Interviewer: A proline, the first of two in a row, sits in a loop between a helix and a strand of our target, an antibiotic biosynthesis monooxygenase from Thermoleophilia.

The target reads: MAETVVVAVFNTKEGKEEALAEGLRNATEQTHKEEGCLLYALHRDVQEPTRFALIERWRSREDLDAHLQQPYITALGEIAGEILADPPQVHIMEPAPAGDAAKGALSGS

The starting minibinder, 81 residues long, reads: GLSEKEKKEIKKILLPLALKINKEGSEEAKKEFIEIVKKYKNNPNVTDEEIKRYVDQLAVAAEGFLDYMVDWIIDKPIKGQ

Predicted structure:
């Protein structure tokens, strides 16, 4: 299997939502420049304003590993203690195809 | 719980282990990390499974989050203080 999928969930301290949003938007902009990034999509929970999620596709696990060592990702970690209520919950996954292939695929459109 | 001096001493031991877990996925480093946390927290209500869940996240986290995550694990409230 070539592609790696990541679901990452972030929970902020109350009142720190926009600080995390700004940090994640910056990380997103830089990440989209990485050749191995196929999808890096920031989401906000509609009912819990302190919760954010990234849904990501990477060309390979190696490309994900390189991404995790980038300075703009490290810099985000340096402010985590002031913004986050708990550690990010990161799930590295592989596709588990089922049903209609088009509707079961995680795409960028 | 832990004094500020104790937290600093534990962190000196745990942070290198967290980096080894992150870089290598070392199961031996994970076990050592868990044992140290249990020893210093001295709280039988904190289970190996609970600690392991957070320790496993060290292996998949961006390196820049490790310092924060280790501090968080050290500071995590213990039931029935």

How do they meet?

Designer: The binder's third and fourth helices lie against that proline, Pro87, and its surroundings. All structures and outcomes here are computed, not measured.

Interviewer: In the binder's fourth helix, Phe65 rests on the target's Leu76, Gly77, Ala80 and Pro88, and Met69 on Pro87. Does predicted binding survive F65H with M69A?

Designer: No, it weakens sharply, and no reliable pose emerges. Polar histidine may suit that greasy patch poorly, but the two mutations can't be separated.

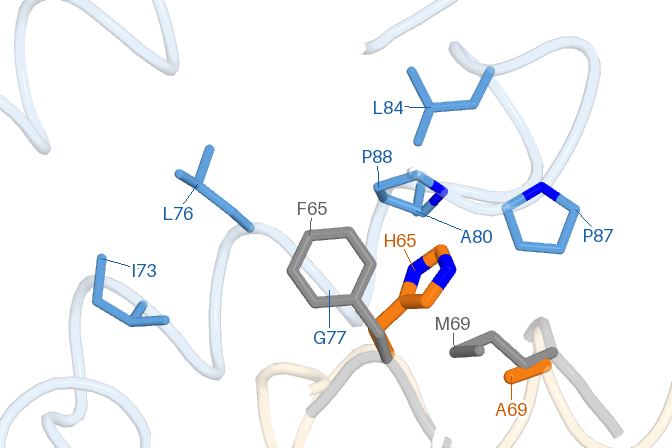
F65H and M69A by the target's Leu76, Ala80, Pro87 and Pro88, with old side chains gray, new ones orange and target residues blue. These views use one predicted model apiece and draw its polar contacts as dashes; the discussion ignores those that don't recur across predictions.

Interviewer: The binder's Val60, in the third helix, touches the target strand at Val90 and Ile92. Would V60I be an upgrade?

Designer: More of a wash, by prediction. Isoleucine meets the same partners, so its extra carbon apparently adds little.

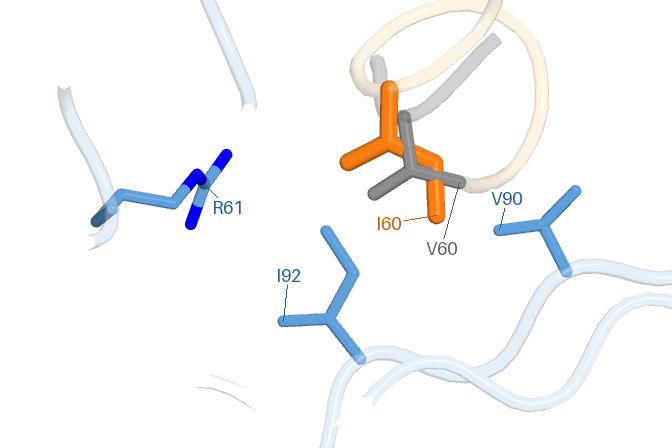
V60I beside the target's Val90 and Ile92.

Interviewer: Ala62, in the loop between those binder helices, sits against the target's Leu68. Does A62V strengthen the hold?

Designer: No, modelled binding gets much weaker. Valine contacts the target's Ile73 and Thr74 instead, suggesting that a branched side chain doesn't fit where the methyl does.

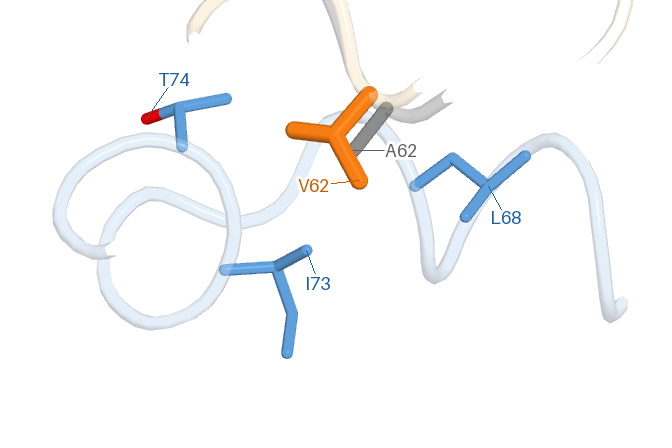
A62V among the target's Leu68, Ile73 and Thr74.

Interviewer: The binder's Gln57, in the third helix, lies along the target's Gln89 and Val90, hydrogen-bonding to the Val90 backbone. Rate Q57V for predicted affinity.

Designer: Strongly negative. Valine only grazes the target's Pro88. It is short and lacks an amide, so losing the link to the strand probably explains the drop.

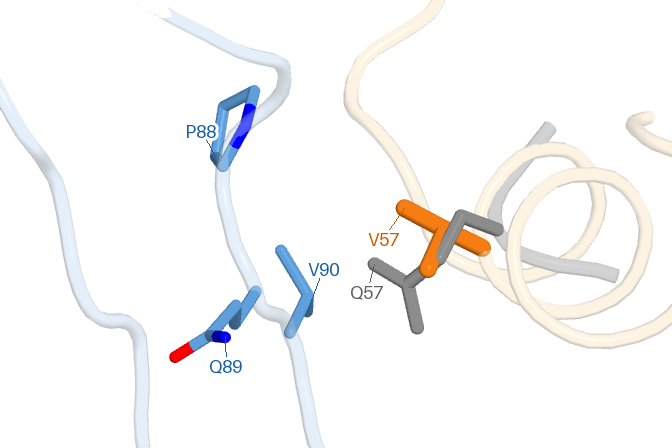
Q57V near the target's Pro88, Gln89 and Val90.

Interviewer: Describe the change in predicted affinity when A62V joins F65Y, altering the contacts with the target's Leu68 and its Leu76 patch.

Designer: It falls steeply, with no dependable placement for the binder. A62V is damaging alone, so this says little about tyrosine.

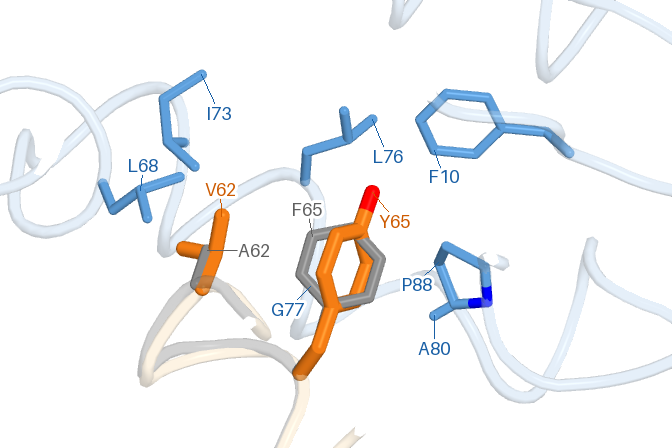
F65Y and A62V, laid onto the earlier design's pose, near the target's Leu68, Leu76, Ala80 and Pro88.

Interviewer: Trp72, in the binder's fourth helix, covers the target's Asp86 and Pro87 and hydrogen-bonds to the Ala85 backbone. Does binding survive W72Y with Q57I, at the strand contact?

Designer: No, it is predicted to weaken greatly, and the pose is uncertain. Both mutations replace a residue bonded to target backbone, so either could be responsible.

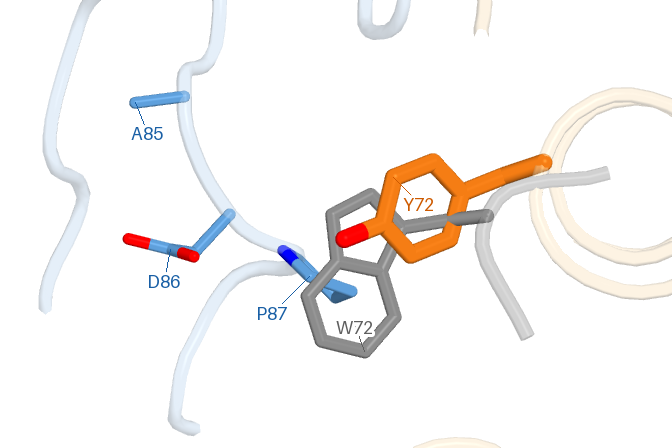
W72Y beside the target's Ala85, Asp86 and Pro87.

Interviewer: The binder's Met69 and Trp72 share the target's Pro87. Would M69F with W72M be an upgrade?

Designer: No, a large predicted downgrade, without a trustworthy pose. Methionine can't supply the indole's hydrogen bond, and phenylalanine may crowd the loop, though neither is isolated.

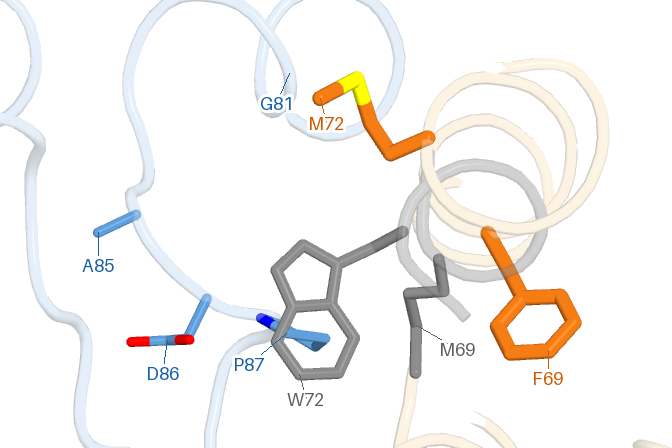
W72M and M69F around the target's Ala85, Asp86 and Pro87.

Interviewer: Glu63, starting the binder's fourth helix, just brushes the target's Leu68. Does E63D strengthen the hold?

Designer: No, computed binding stays roughly where it was. Aspartate keeps the charge and the glancing contact, so length seems unimportant here.

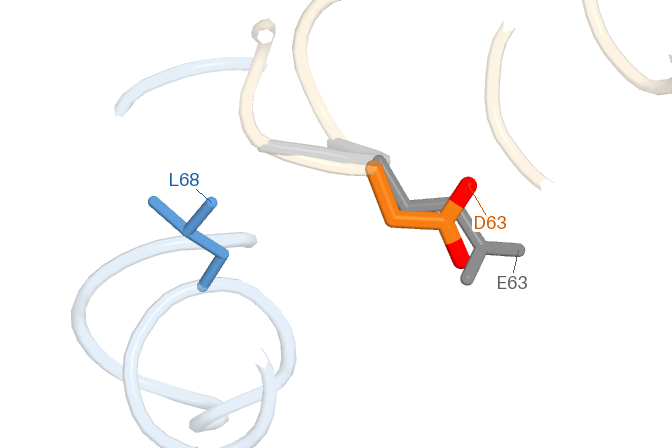
E63D near the target's Leu68.

Interviewer: Rate F65M alone, replacing the ring that lies on the target's Leu76, Gly77, Ala80 and Pro88.

Designer: Negative for predicted affinity. Methionine loses Leu76 while keeping the others. A flexible chain probably covers this patch less well than a flat ring.

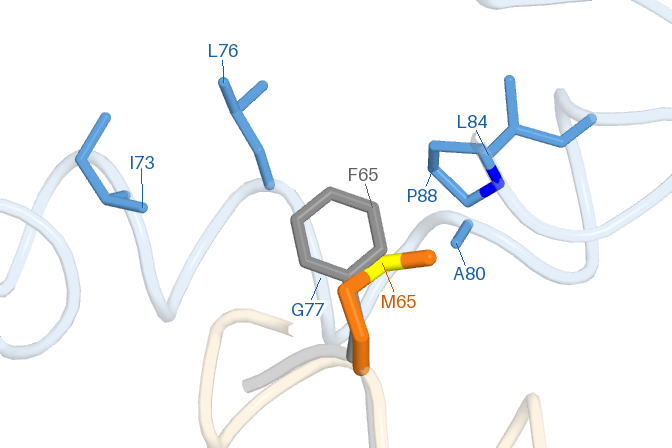
F65M against the target's Leu76, Gly77, Ala80 and Pro88.

Interviewer: Describe what A62F does to predicted affinity, at the alanine touching the target's Leu68.

Designer: It drops heavily, and no convincing pose appears. As with valine, I infer a shortage of room.

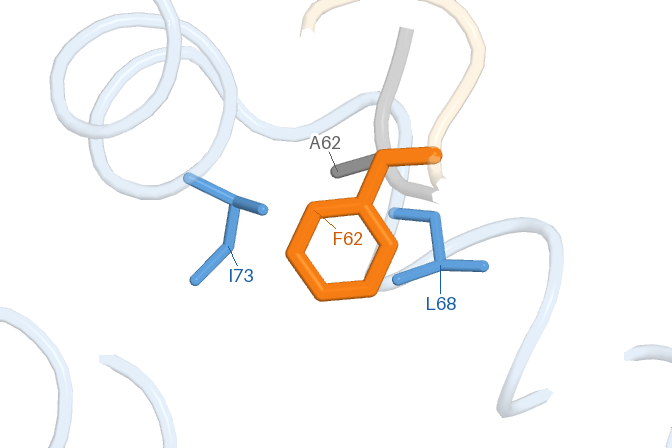
A62F near the target's Leu68 and Ile73.

Interviewer: Tyr68, in the binder's fourth helix, contacts the target's Ala80, Gly81, Leu84, Asp86 and Pro87, hydrogen-bonding to the Asp86 backbone. Does binding survive Y68F with M69S, next door on Pro87?

Designer: Yes, and it is predicted to improve, making this mutant the incumbent. Phe68 keeps the packing without the hydrogen bond, Ser69 still touches Pro87, and the binder's Phe65 now reaches the target's Leu84. Trimming may let the helix settle better, but neither mutation gets sole credit.

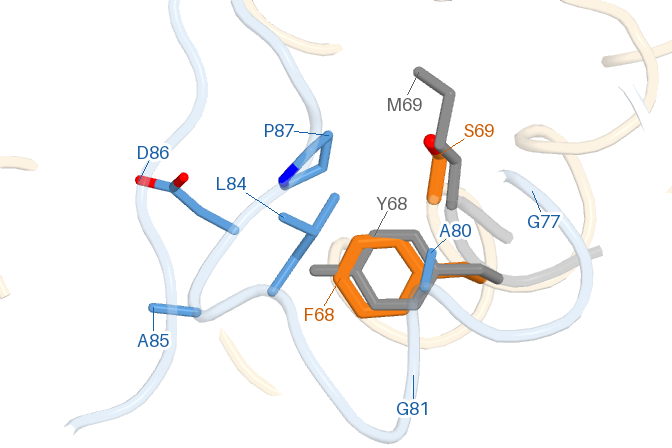
Y68F and M69S by the target's Ala80, Gly81, Leu84, Asp86 and Pro87.

Interviewer: The binder's Gly64 skims the target's Thr74, Gly77 and Glu78, beside Phe65 on its hydrophobic patch. Would G64F with F65L be an upgrade?

Designer: No, a major downgrade in the predictions. Phe64 presses on the target's Ile73, Thr74, Leu76 and Gly77, but Leu65 keeps only Pro88, and the binder's Gln57 stops packing against Val90. The added ring may wedge the partners apart, though losing Phe65 could also contribute.

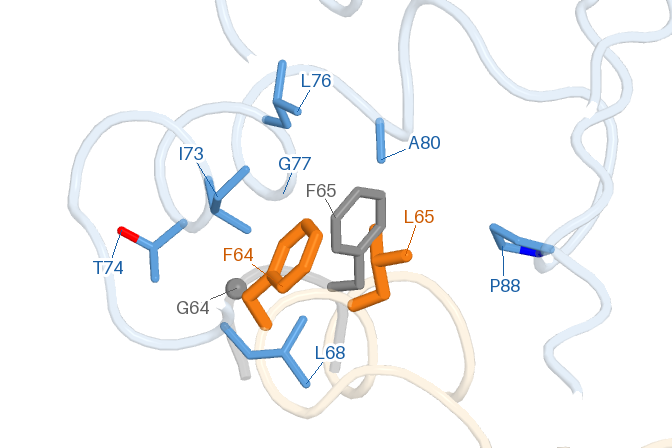
F65L and G64F near the target's Ile73, Thr74, Leu76, Gly77 and Pro88.

Interviewer: Do V60M and F68W together strengthen the hold? The old residues touch the target's Val90 and Ile92, and its Ala80 to Pro87 stretch, respectively.

Designer: No, modelled binding gets weaker. Both keep their partners, but the binder's Phe65 loses the target's Leu84. Extra bulk at either position might disturb the fit.

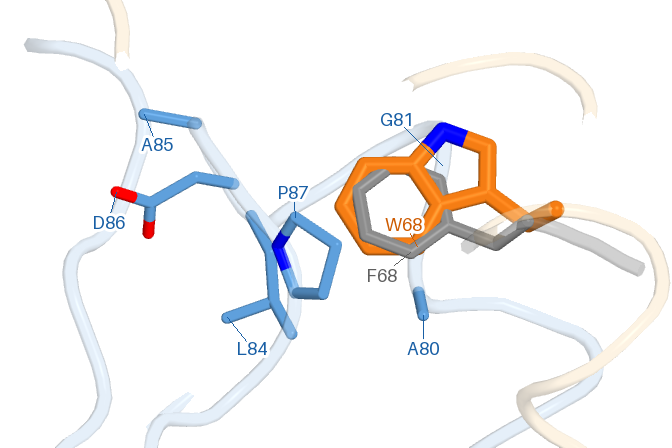
F68W against the target's Ala80, Gly81, Leu84, Asp86 and Pro87.

Interviewer: The binder's Pro77, late in the fourth helix, has no consistent contact with the target. Rate P77F.

Designer: Positive for predicted affinity, and it joins Y68F and M69S in the new incumbent. Phenylalanine makes no lasting contact either, so the interface doesn't explain the gain. Removing a proline might steady the helix.

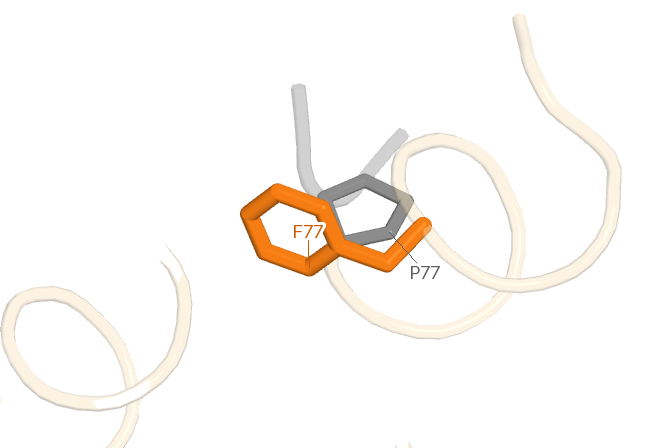
P77F, with no target residue close enough to draw.

Interviewer: Describe the change in predicted affinity from W72L, where the indole covers the target's Asp86 and Pro87 and bonds to Ala85.

Designer: It falls a long way. Leucine still touches Asp86 and Pro87, but the hydrogen bond is gone. That bond, perhaps with the ring's breadth, seems to secure the loop.

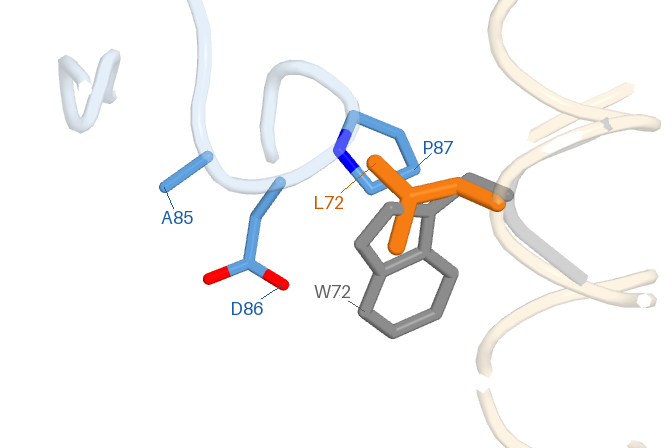
W72L beside the target's Ala85, Asp86 and Pro87.

Interviewer: In this incumbent, Ala62 still meets the target's Leu68. Does binding survive A62V now?

Designer: No, the predicted loss is again large. Valine once more lands on the target's Ile73 and Thr74, so the changes elsewhere apparently create no room.

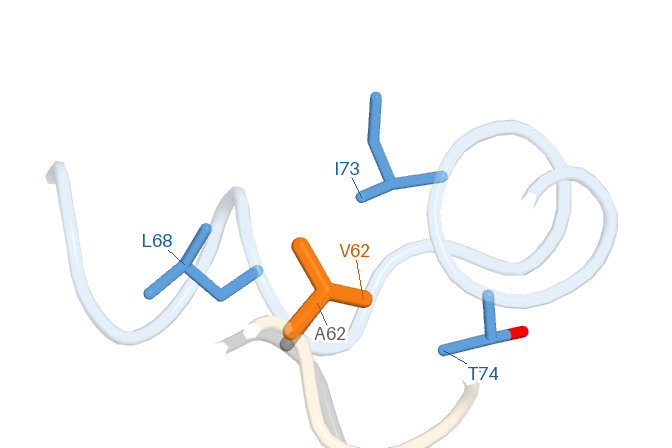
A62V in the updated binder, near the target's Leu68, Ile73 and Thr74.

Interviewer: Suppose F68Y restores the hydroxyl to the ring touching the target's Ala80, Gly81, Leu84, Asp86 and Pro87. An upgrade?

Designer: The predictions call it a wash, so Phe68 stays. Tyrosine keeps that packing and hydrogen-bonds to the Leu84 and Asp86 backbone, perhaps only repaying the cost of shedding water. This hints that M69S mattered more in the earlier pair.

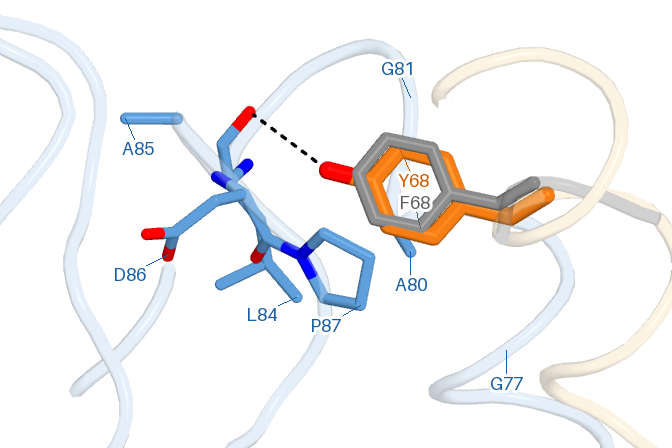
F68Y by the target's Ala80, Gly81, Leu84, Asp86 and Pro87.

Interviewer: Does G64E strengthen the hold, where the binder's glycine skims the target's Thr74, Gly77 and Glu78?

Designer: No, computed binding gets far weaker. Glutamate pushes against Thr74 and Gly77. The helices probably approach too closely for a long side chain, and Glu78 may repel the charge.

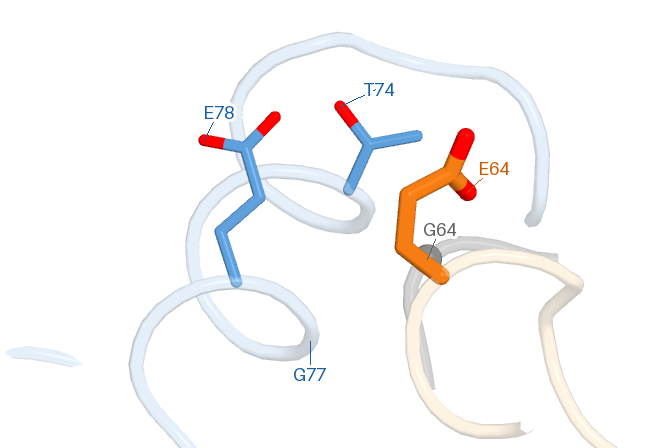
G64E facing the target's Thr74, Gly77 and Glu78.

Interviewer: Tyr54, in the binder's third helix, leans on the target's Pro87. Rate Y54F for predicted affinity.

Designer: Null, most likely, so the incumbent stands. The ring still meets Pro87, suggesting the hydroxyl contributes little.

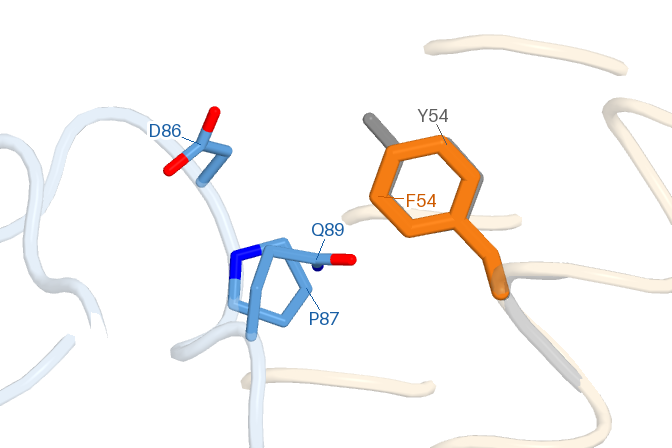
Y54F near the target's Asp86, Pro87 and Gln89.

Interviewer: Which design comes out best overall?

Designer: The one carrying Y68F, M69S and P77F. It is predicted to bind better than the start, with a confidently modelled interface.

Its sequence is: GLSEKEKKEIKKILLPLALKINKEGSEEAKKEFIEIVKKYKNNPNVTDEEIKRYVDQLAVAAEGFLDFSVDWIIDKFIKGQ

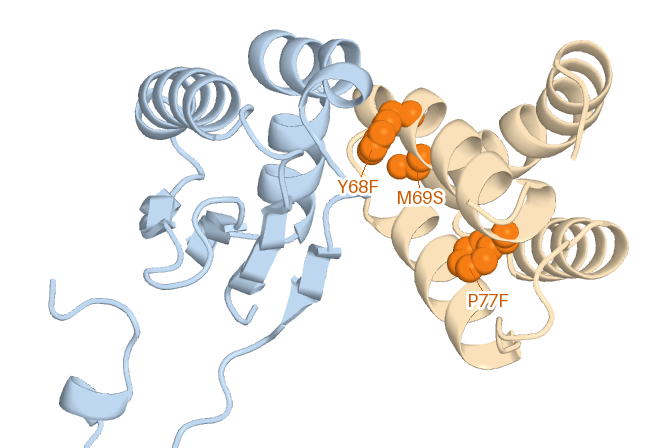
The final complex, with the target pale blue, the binder pale orange and side chains that differ from the start as orange spheres.

Interviewer: What does this target want from a binder?

Designer: The predictions favor aromatic rings over its helix and proline loop: the binder's Phe65 on the patch around Leu76, Ala80 and Pro88, and phenylalanine or tyrosine at binder positions 54 and 68, against Pro87. They also favor side chains that hydrogen-bond to target backbone, the binder's Gln57 to Val90 and Trp72 to Ala85.

Elsewhere on the binder, valine or isoleucine suits position 60, over the target's Val90 and Ile92. Serine at 69 and phenylalanine at 77 are worth keeping, though the reasons are less certain. The predictions argue against enlarging the binder's Ala62 or Gly64, trading Phe65 for a flexible chain, or replacing Gln57 or Trp72 with a purely hydrophobic side chain.